Researcher: The target is a luciferase domain-containing protein from the Terrabacteria group: MDSNGTLADVLLAWEGVTSRPHRFGGIEFRVAGKEIGHLHGDRLFDAPLPRAERDAWIAAGKAEPHHIYPDSGWVSVYLRTKEDEAHAAEIARANYERLRARGMEA

The starting design is an 87-residue minibinder: MAYSEEEQNAIMEEVLRAAVEAMRARGISPREAVADVDPDNTSEQEWDDIGASLIYLAGLYNLAKAFFEIMKSPENRRKLLEYLRAQ

Backbone model:
């Protein structure tokens, strides 16, 4: 079995994206010194979002409220299917572009 | 706060003890995991992630709401760091 690289490989291919071990286990992805999101193994992707964006992704059915703290600014995507992975990648892309744009404003 | 100081301490101990046990089973050092946390320079989103991760490791989902409320306190955040750093 090859490494779990479909979602991670997608994110790491984006210019400026790096990864590091996430606190308490898993893999965290970053751009411009800020977190895009992190993986708990290959089953769950968590991403920090502004609340309006959080609410929009949840309403679109592409993410769920955070798996532990549903009232937080985090969303969860359970990675059960290729479609779930695509949703996680869409959310990660939105974070990436927002964080890159803020980093370029200087 | 709905919880007395004694109740807060008991909930924290139960969650943290179970989370440390899970961390050790996975080869994760509790001390190293929080070594760089500065409680005065850590965002609310990062604190939420720390608390959620500990509940996830502990498997004590019935305590998640209480733990979330308790961890809003700077004093409880400091106690959490002291506990994990002593492990």

Where does it sit?

Modeller: Across the target's strand residues His22, His38 and Trp74 and two of its loops, one carrying Arg23 and Phe24, the other His67, Ile68 and Tyr69. The binder's third helix supplies much of the contact. All structures and outcomes here come from computational predictions of the interface, not from measurement.

Researcher: Will the binder do worse with tryptophan in place of Met23 and leucine in place of Asp48?

Modeller: Yes, far worse in the prediction, so the start remains the working design. Met23, in helix 1, rests on target Phe24, and Asp48, in helix 3, on target Tyr69. The variant has no reliable placement, and neither mutation can be blamed individually.

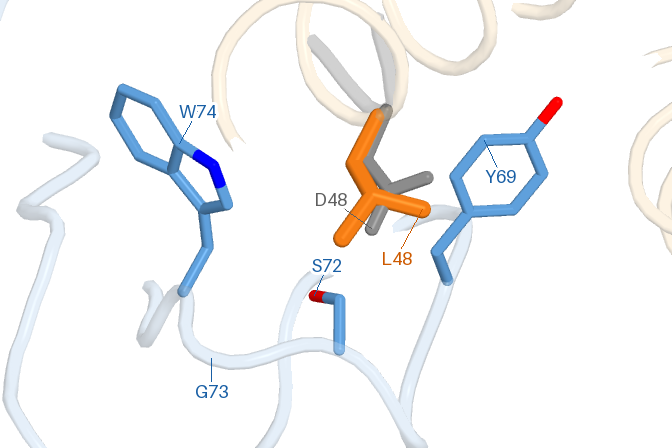
Leucine (orange) in place of Asp48 (gray), overlaid on the earlier pose, with target Tyr69, Ser72 and Trp74 (blue). Dashes in these pictures mark polar contacts in a single prediction; some don't hold up in repeat predictions, and the text doesn't count them.

Researcher: How does histidine in place of Phe68 stack up against the working design?

Modeller: Ahead on predicted binding, and it is carried forward. Both rings lie against target Tyr69 from helix 4. Elsewhere, binder Ala33 gains contact with target Arg23, and binder Asp49 nears the like-charged target Glu35. A smaller, polar ring may suit this spot, though the contacts don't settle why.

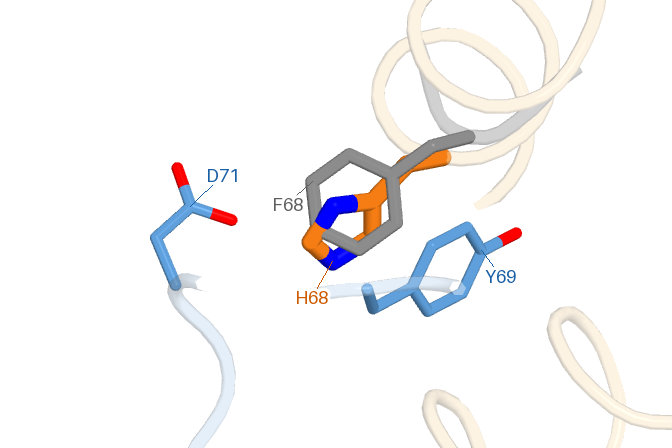
Histidine in place of Phe68, with target Tyr69 and Asp71.

Researcher: Suppose asparagine goes in place of Val37 and methionine in place of His68. What happens to binding?

Modeller: It is predicted to fall sharply, so both are dropped. Val37, in a loop, only grazes target Arg23, while His68 meets target Tyr69. No convincing complex emerges; losing the ring may matter, but the mutations aren't separated.

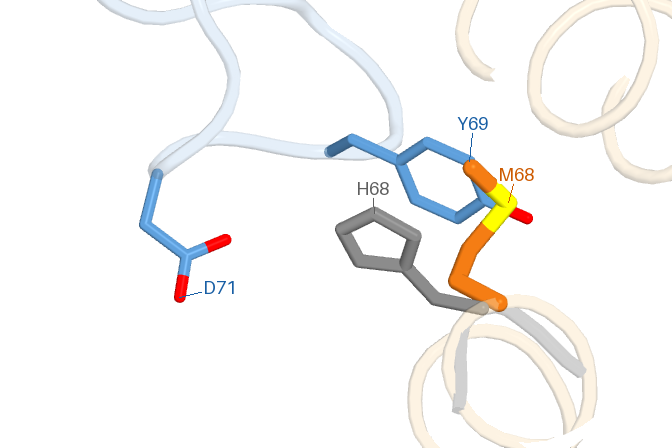
Methionine in place of His68, overlaid on the earlier pose, with target Tyr69 and Asp71.

Researcher: True or false: alanine in place of Gln45, with lysine in place of Tyr61, weakens binding.

Modeller: False, predicted binding strengthens, and both join the working design. In helix 3, alanine gives up glutamine's packing against target Pro48 and Trp74 but keeps the backbone hydrogen bond to Trp74. In helix 4, lysine trades tyrosine's contact with target Ile68 for a hydrogen bond to the backbone of target His67. Binder Ala64 also meets target Tyr69, while binder Ala33 loses its packing against target Arg23. Either mutation could be responsible.

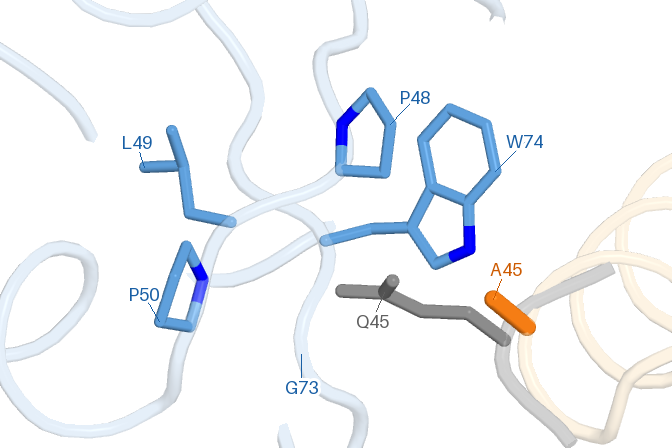
Alanine in place of Gln45, with target Pro48 and Trp74.

Researcher: Will glutamate in place of Met71 bind worse?

Modeller: No, it is expected to bind better, and it stays. Met71, in helix 4, has no lasting target contact, whereas glutamate hydrogen-bonds to target Tyr69. A carboxylate is a good partner for a tyrosine hydroxyl, which plausibly explains the gain.

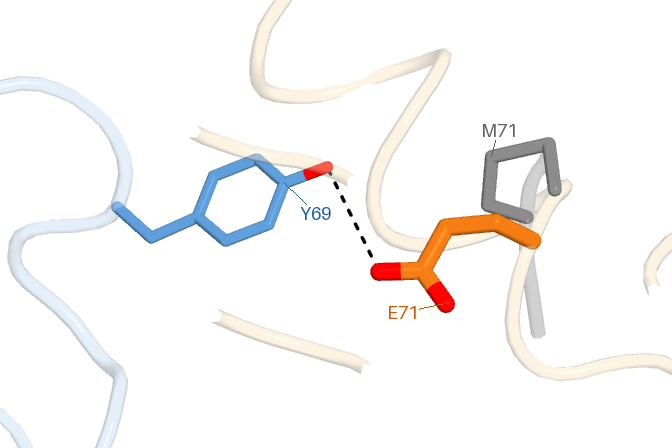
Glutamate in place of Met71, with target Tyr69.

Researcher: How does arginine in place of Asn9 compare with the working design?

Modeller: Roughly level in computed binding, so Asn9 remains. Neither side chain steadily engages the target from this helix 1 position.

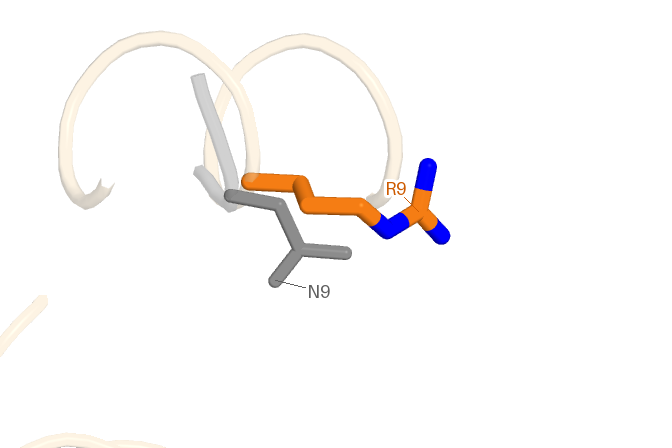
Arginine in place of Asn9, with no target residue near enough to draw.

Researcher: What happens to binding with glutamate in place of Asp49?

Modeller: It drops steeply in the model, so aspartate stays. From helix 3, Asp49 hydrogen-bonds to target His22 and His38 and touches Trp74, despite the nearby Glu35. Glutamate loses both bonds, merely leans on His22, and lies near target Glu28 as well as Glu35. The longer acid seems to incur repulsion without compensation.

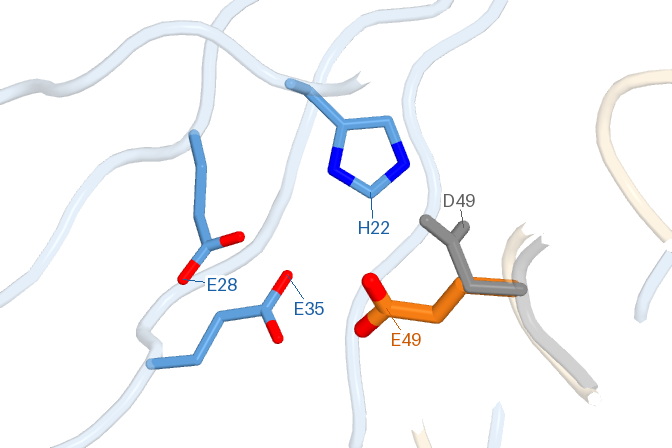
Glutamate in place of Asp49, the old binder overlaid on the new pose, with target His22, Glu28 and Glu35.

Researcher: True or false: isoleucine in place of Ala52, plus tryptophan in place of Leu57, makes a weaker binder.

Modeller: True, much weaker as modelled, and neither is kept. Within helix 3, Ala52 nestles against target Ile68 and Tyr69, and Leu57 against target Phe24. The variant can't be placed with confidence; added bulk at either position could be the cause.

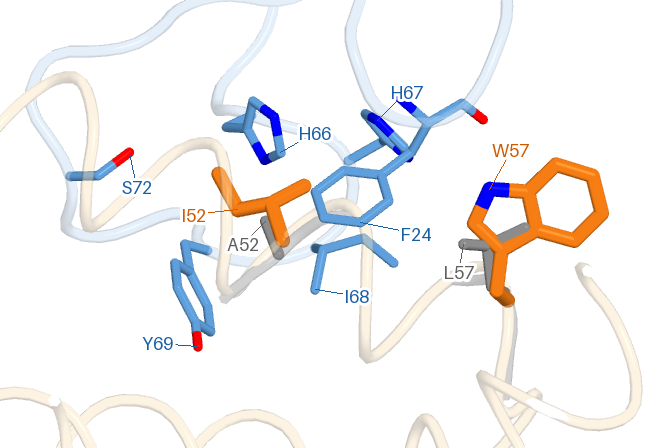
Isoleucine in place of Ala52 and tryptophan in place of Leu57, overlaid on the earlier pose, with target Phe24, Ile68 and Tyr69.

Researcher: Is a design with glutamate in place of both Asp40 and Asp49 going to bind worse?

Modeller: Yes, far worse by prediction, and it is set aside. Loop position 40 has no steady contact either way. Glu49 keeps the bonds to target His22 and His38 this time, but leaves Trp74. Binder Ala45 and Lys61 lose their hydrogen bonds, binder Tyr56 shifts from target Ile68 to Leu44, and binder Asp48 gains a backbone bond to target Tyr69. Accommodating the extra length may displace the surrounding interface.

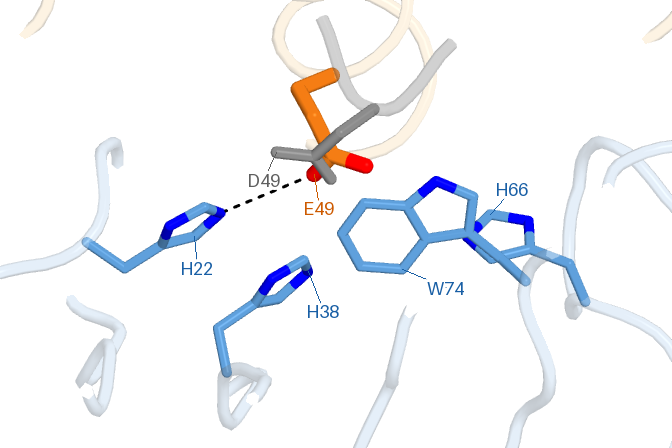
Glutamate in place of Asp49, with target His22, His38 and Trp74.

Researcher: Where does tryptophan in place of Ala52 stand against the working design?

Modeller: Far behind on predicted binding, so it is discarded. Alanine's methyl group fits against target Ile68 and Tyr69, whereas tryptophan yields no dependable complex. There is probably no room for an indole.

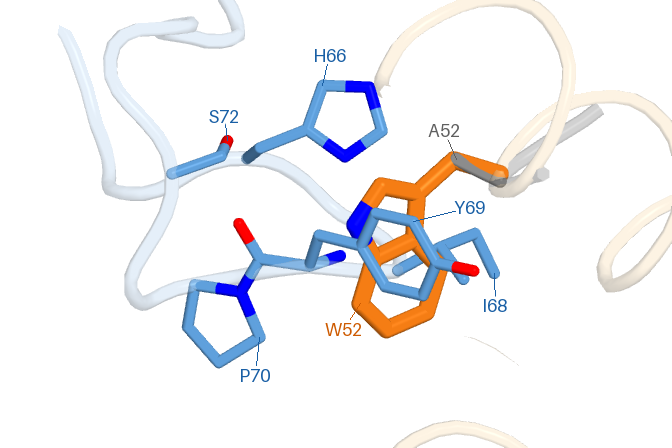
Tryptophan in place of Ala52, overlaid on the earlier pose, with target Ile68 and Tyr69.

Researcher: Say valine goes in place of His68. What does binding do?

Modeller: Computed binding decreases greatly, and histidine stays. His68 lies against target Tyr69, but with valine the binder's placement becomes uncertain. Since phenylalanine also makes that contact, a flat ring may provide reach that a short, branched side chain lacks.

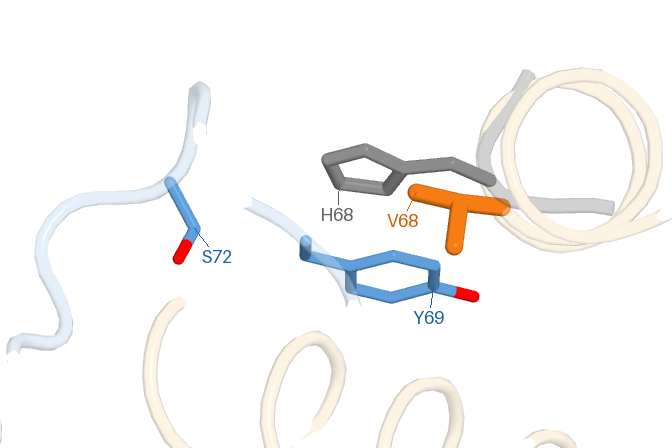
Valine in place of His68, overlaid on the earlier pose, with target Tyr69 and Ser72.

Researcher: True or false: aspartate in place of Ala33, with methionine in place of His68, weakens binding.

Modeller: True, the predicted loss is large, and both are dropped. Ala33, in helix 2, makes a backbone hydrogen bond to target Arg23 and touches Phe24. This design puts a charge there and removes the ring beside target Tyr69. Either might explain why no clear binding mode appears.

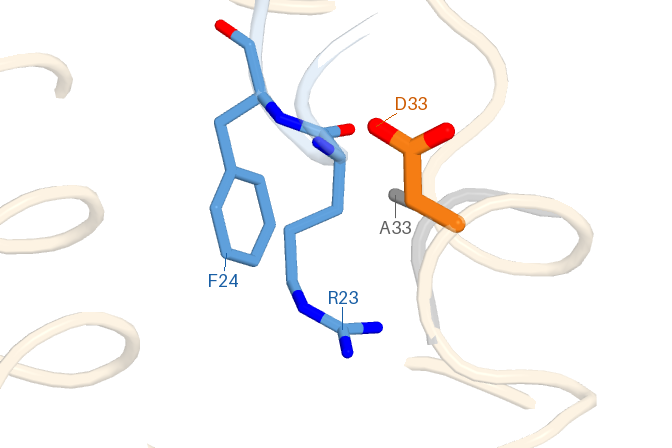
Aspartate in place of Ala33, overlaid on the earlier pose, with target Arg23 and Phe24.

Researcher: Does leucine in place of Ala52 bind worse?

Modeller: Yes, it is modelled as far worse, so alanine remains. The fit against target Ile68 and Tyr69 gives way to an unreliable pose. Leucine is hydrophobic, like that patch, so together with the tryptophan result this points to a size limit.

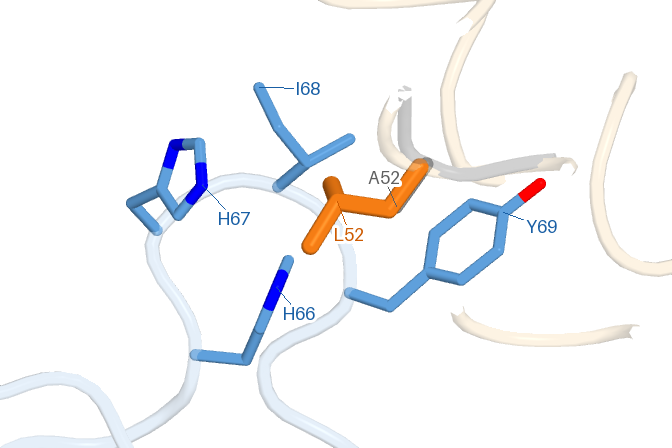
Leucine in place of Ala52, overlaid on the earlier pose, with target Ile68 and Tyr69.

Researcher: How does valine in place of Asp49 measure up?

Modeller: Far behind the working design in expected binding, and it isn't kept. Valine touches target His22, His38 and Trp74, but its side chain cannot hydrogen-bond, and binder Lys61 loses contact with target Ile68. Removing the charge near target Glu35 apparently doesn't repay the lost bonds.

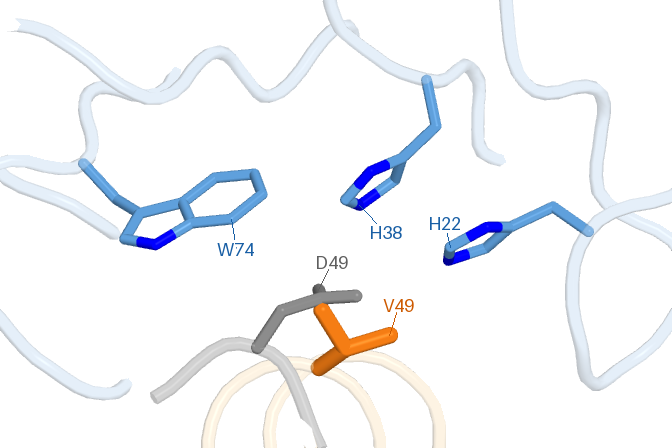
Valine in place of Asp49, with target His22, His38 and Trp74.

Researcher: What if glutamate goes in place of Asp36?

Modeller: Predicted binding falls a long way, so Asp36 stays. This loop residue forms a salt bridge with target Arg23. Glutamate preserves the charge yet gives no trustworthy pose, suggesting that length or loop geometry matters too.

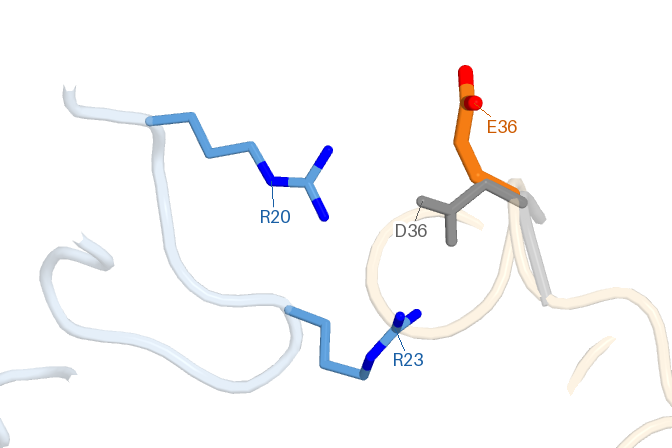
Glutamate in place of Asp36, overlaid on the earlier pose, with target Arg20 and Arg23.

Researcher: True or false: glutamate in place of both Asp48 and Ser53 makes a weaker binder.

Modeller: False, it is predicted to be stronger and becomes the working design. In helix 3, Glu48 keeps aspartate's contacts with target Tyr69 and Ser72. Glu53 touches target Phe24, as serine does, and adds a hydrogen bond to target His40, though near the like-charged Asp46. Binder Ala45 and His68 gain packing against target Trp74 and Ser72, respectively. The new bond may help, but neither mutation appears alone.

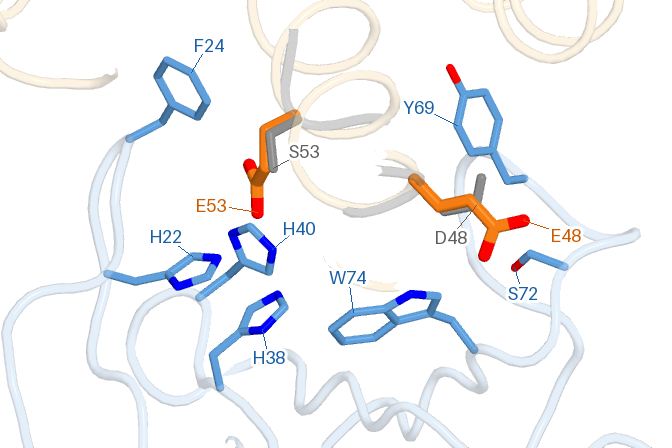
Glutamate in place of Asp48 and Ser53, with target Phe24, His40, Tyr69 and Ser72.

Researcher: Will proline in place of Ala2 bind worse?

Modeller: No, about equally in the prediction, and Ala2 is retained. Neither residue makes a persistent target contact from this loop at the start of the chain.

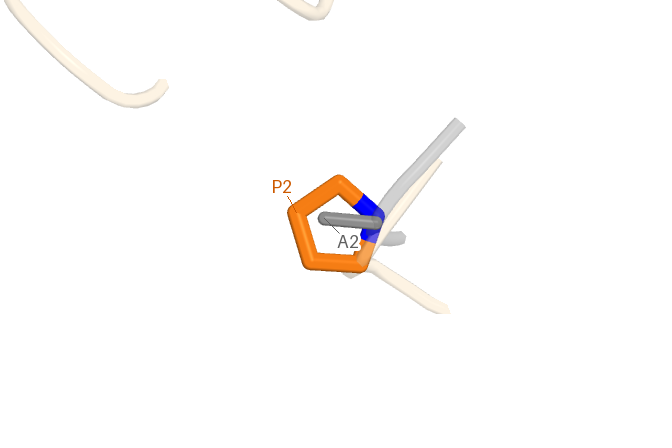
Proline in place of Ala2, with no target residue near enough to draw.

Researcher: Which design comes out best overall?

Modeller: The one carrying Ala45, Glu48, Glu53, Lys61, His68 and Glu71. It has a confidently modelled interface and is predicted to bind far better than the start: MAYSEEEQNAIMEEVLRAAVEAMRARGISPREAVADVDPDNTSEAEWEDIGAELIYLAGLKNLAKAFHEIEKSPENRRKLLEYLRAQ

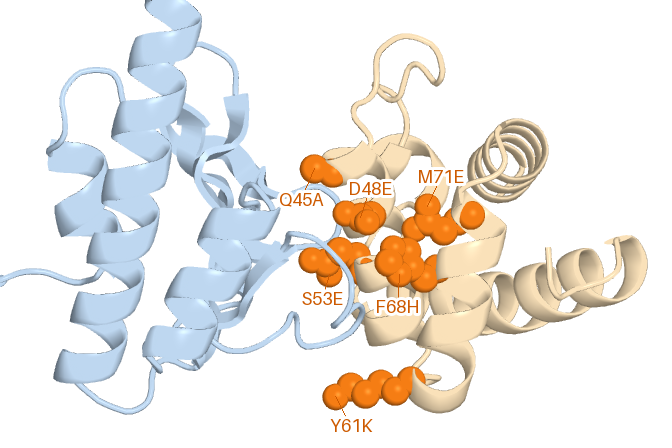
The final complex, with the target pale blue, the binder pale orange and side chains that differ from the start as orange spheres.

Researcher: So what does this target want from a binder?

Modeller: The predictions favor precisely placed acids alongside close hydrophobic packing. Binder Asp49 bonds to target His22 and His38, while binder Asp36 and Glu46 pair with target Arg23. Positions 36 and 49 favor the short aspartate. Glutamate suits binder position 71, reaching target Tyr69, and Glu53, introduced with Glu48, reaches target His40.

Target Phe24 is surrounded by binder Met23, Ala33, Val34, Ile50, Leu54 and Leu57. The target's loop from His67 to Tyr69 meets binder Ile55 and Tyr56, and favors a small residue at binder position 52 and a ring at 68, histidine over phenylalanine. Binder Ala45 and Lys61 are favored as a pair.

In the binder, the predictions argue against bulk at 52, valine at 49 or 68, and lengthening the acids at 36 or 49, where keeping the charge is not enough.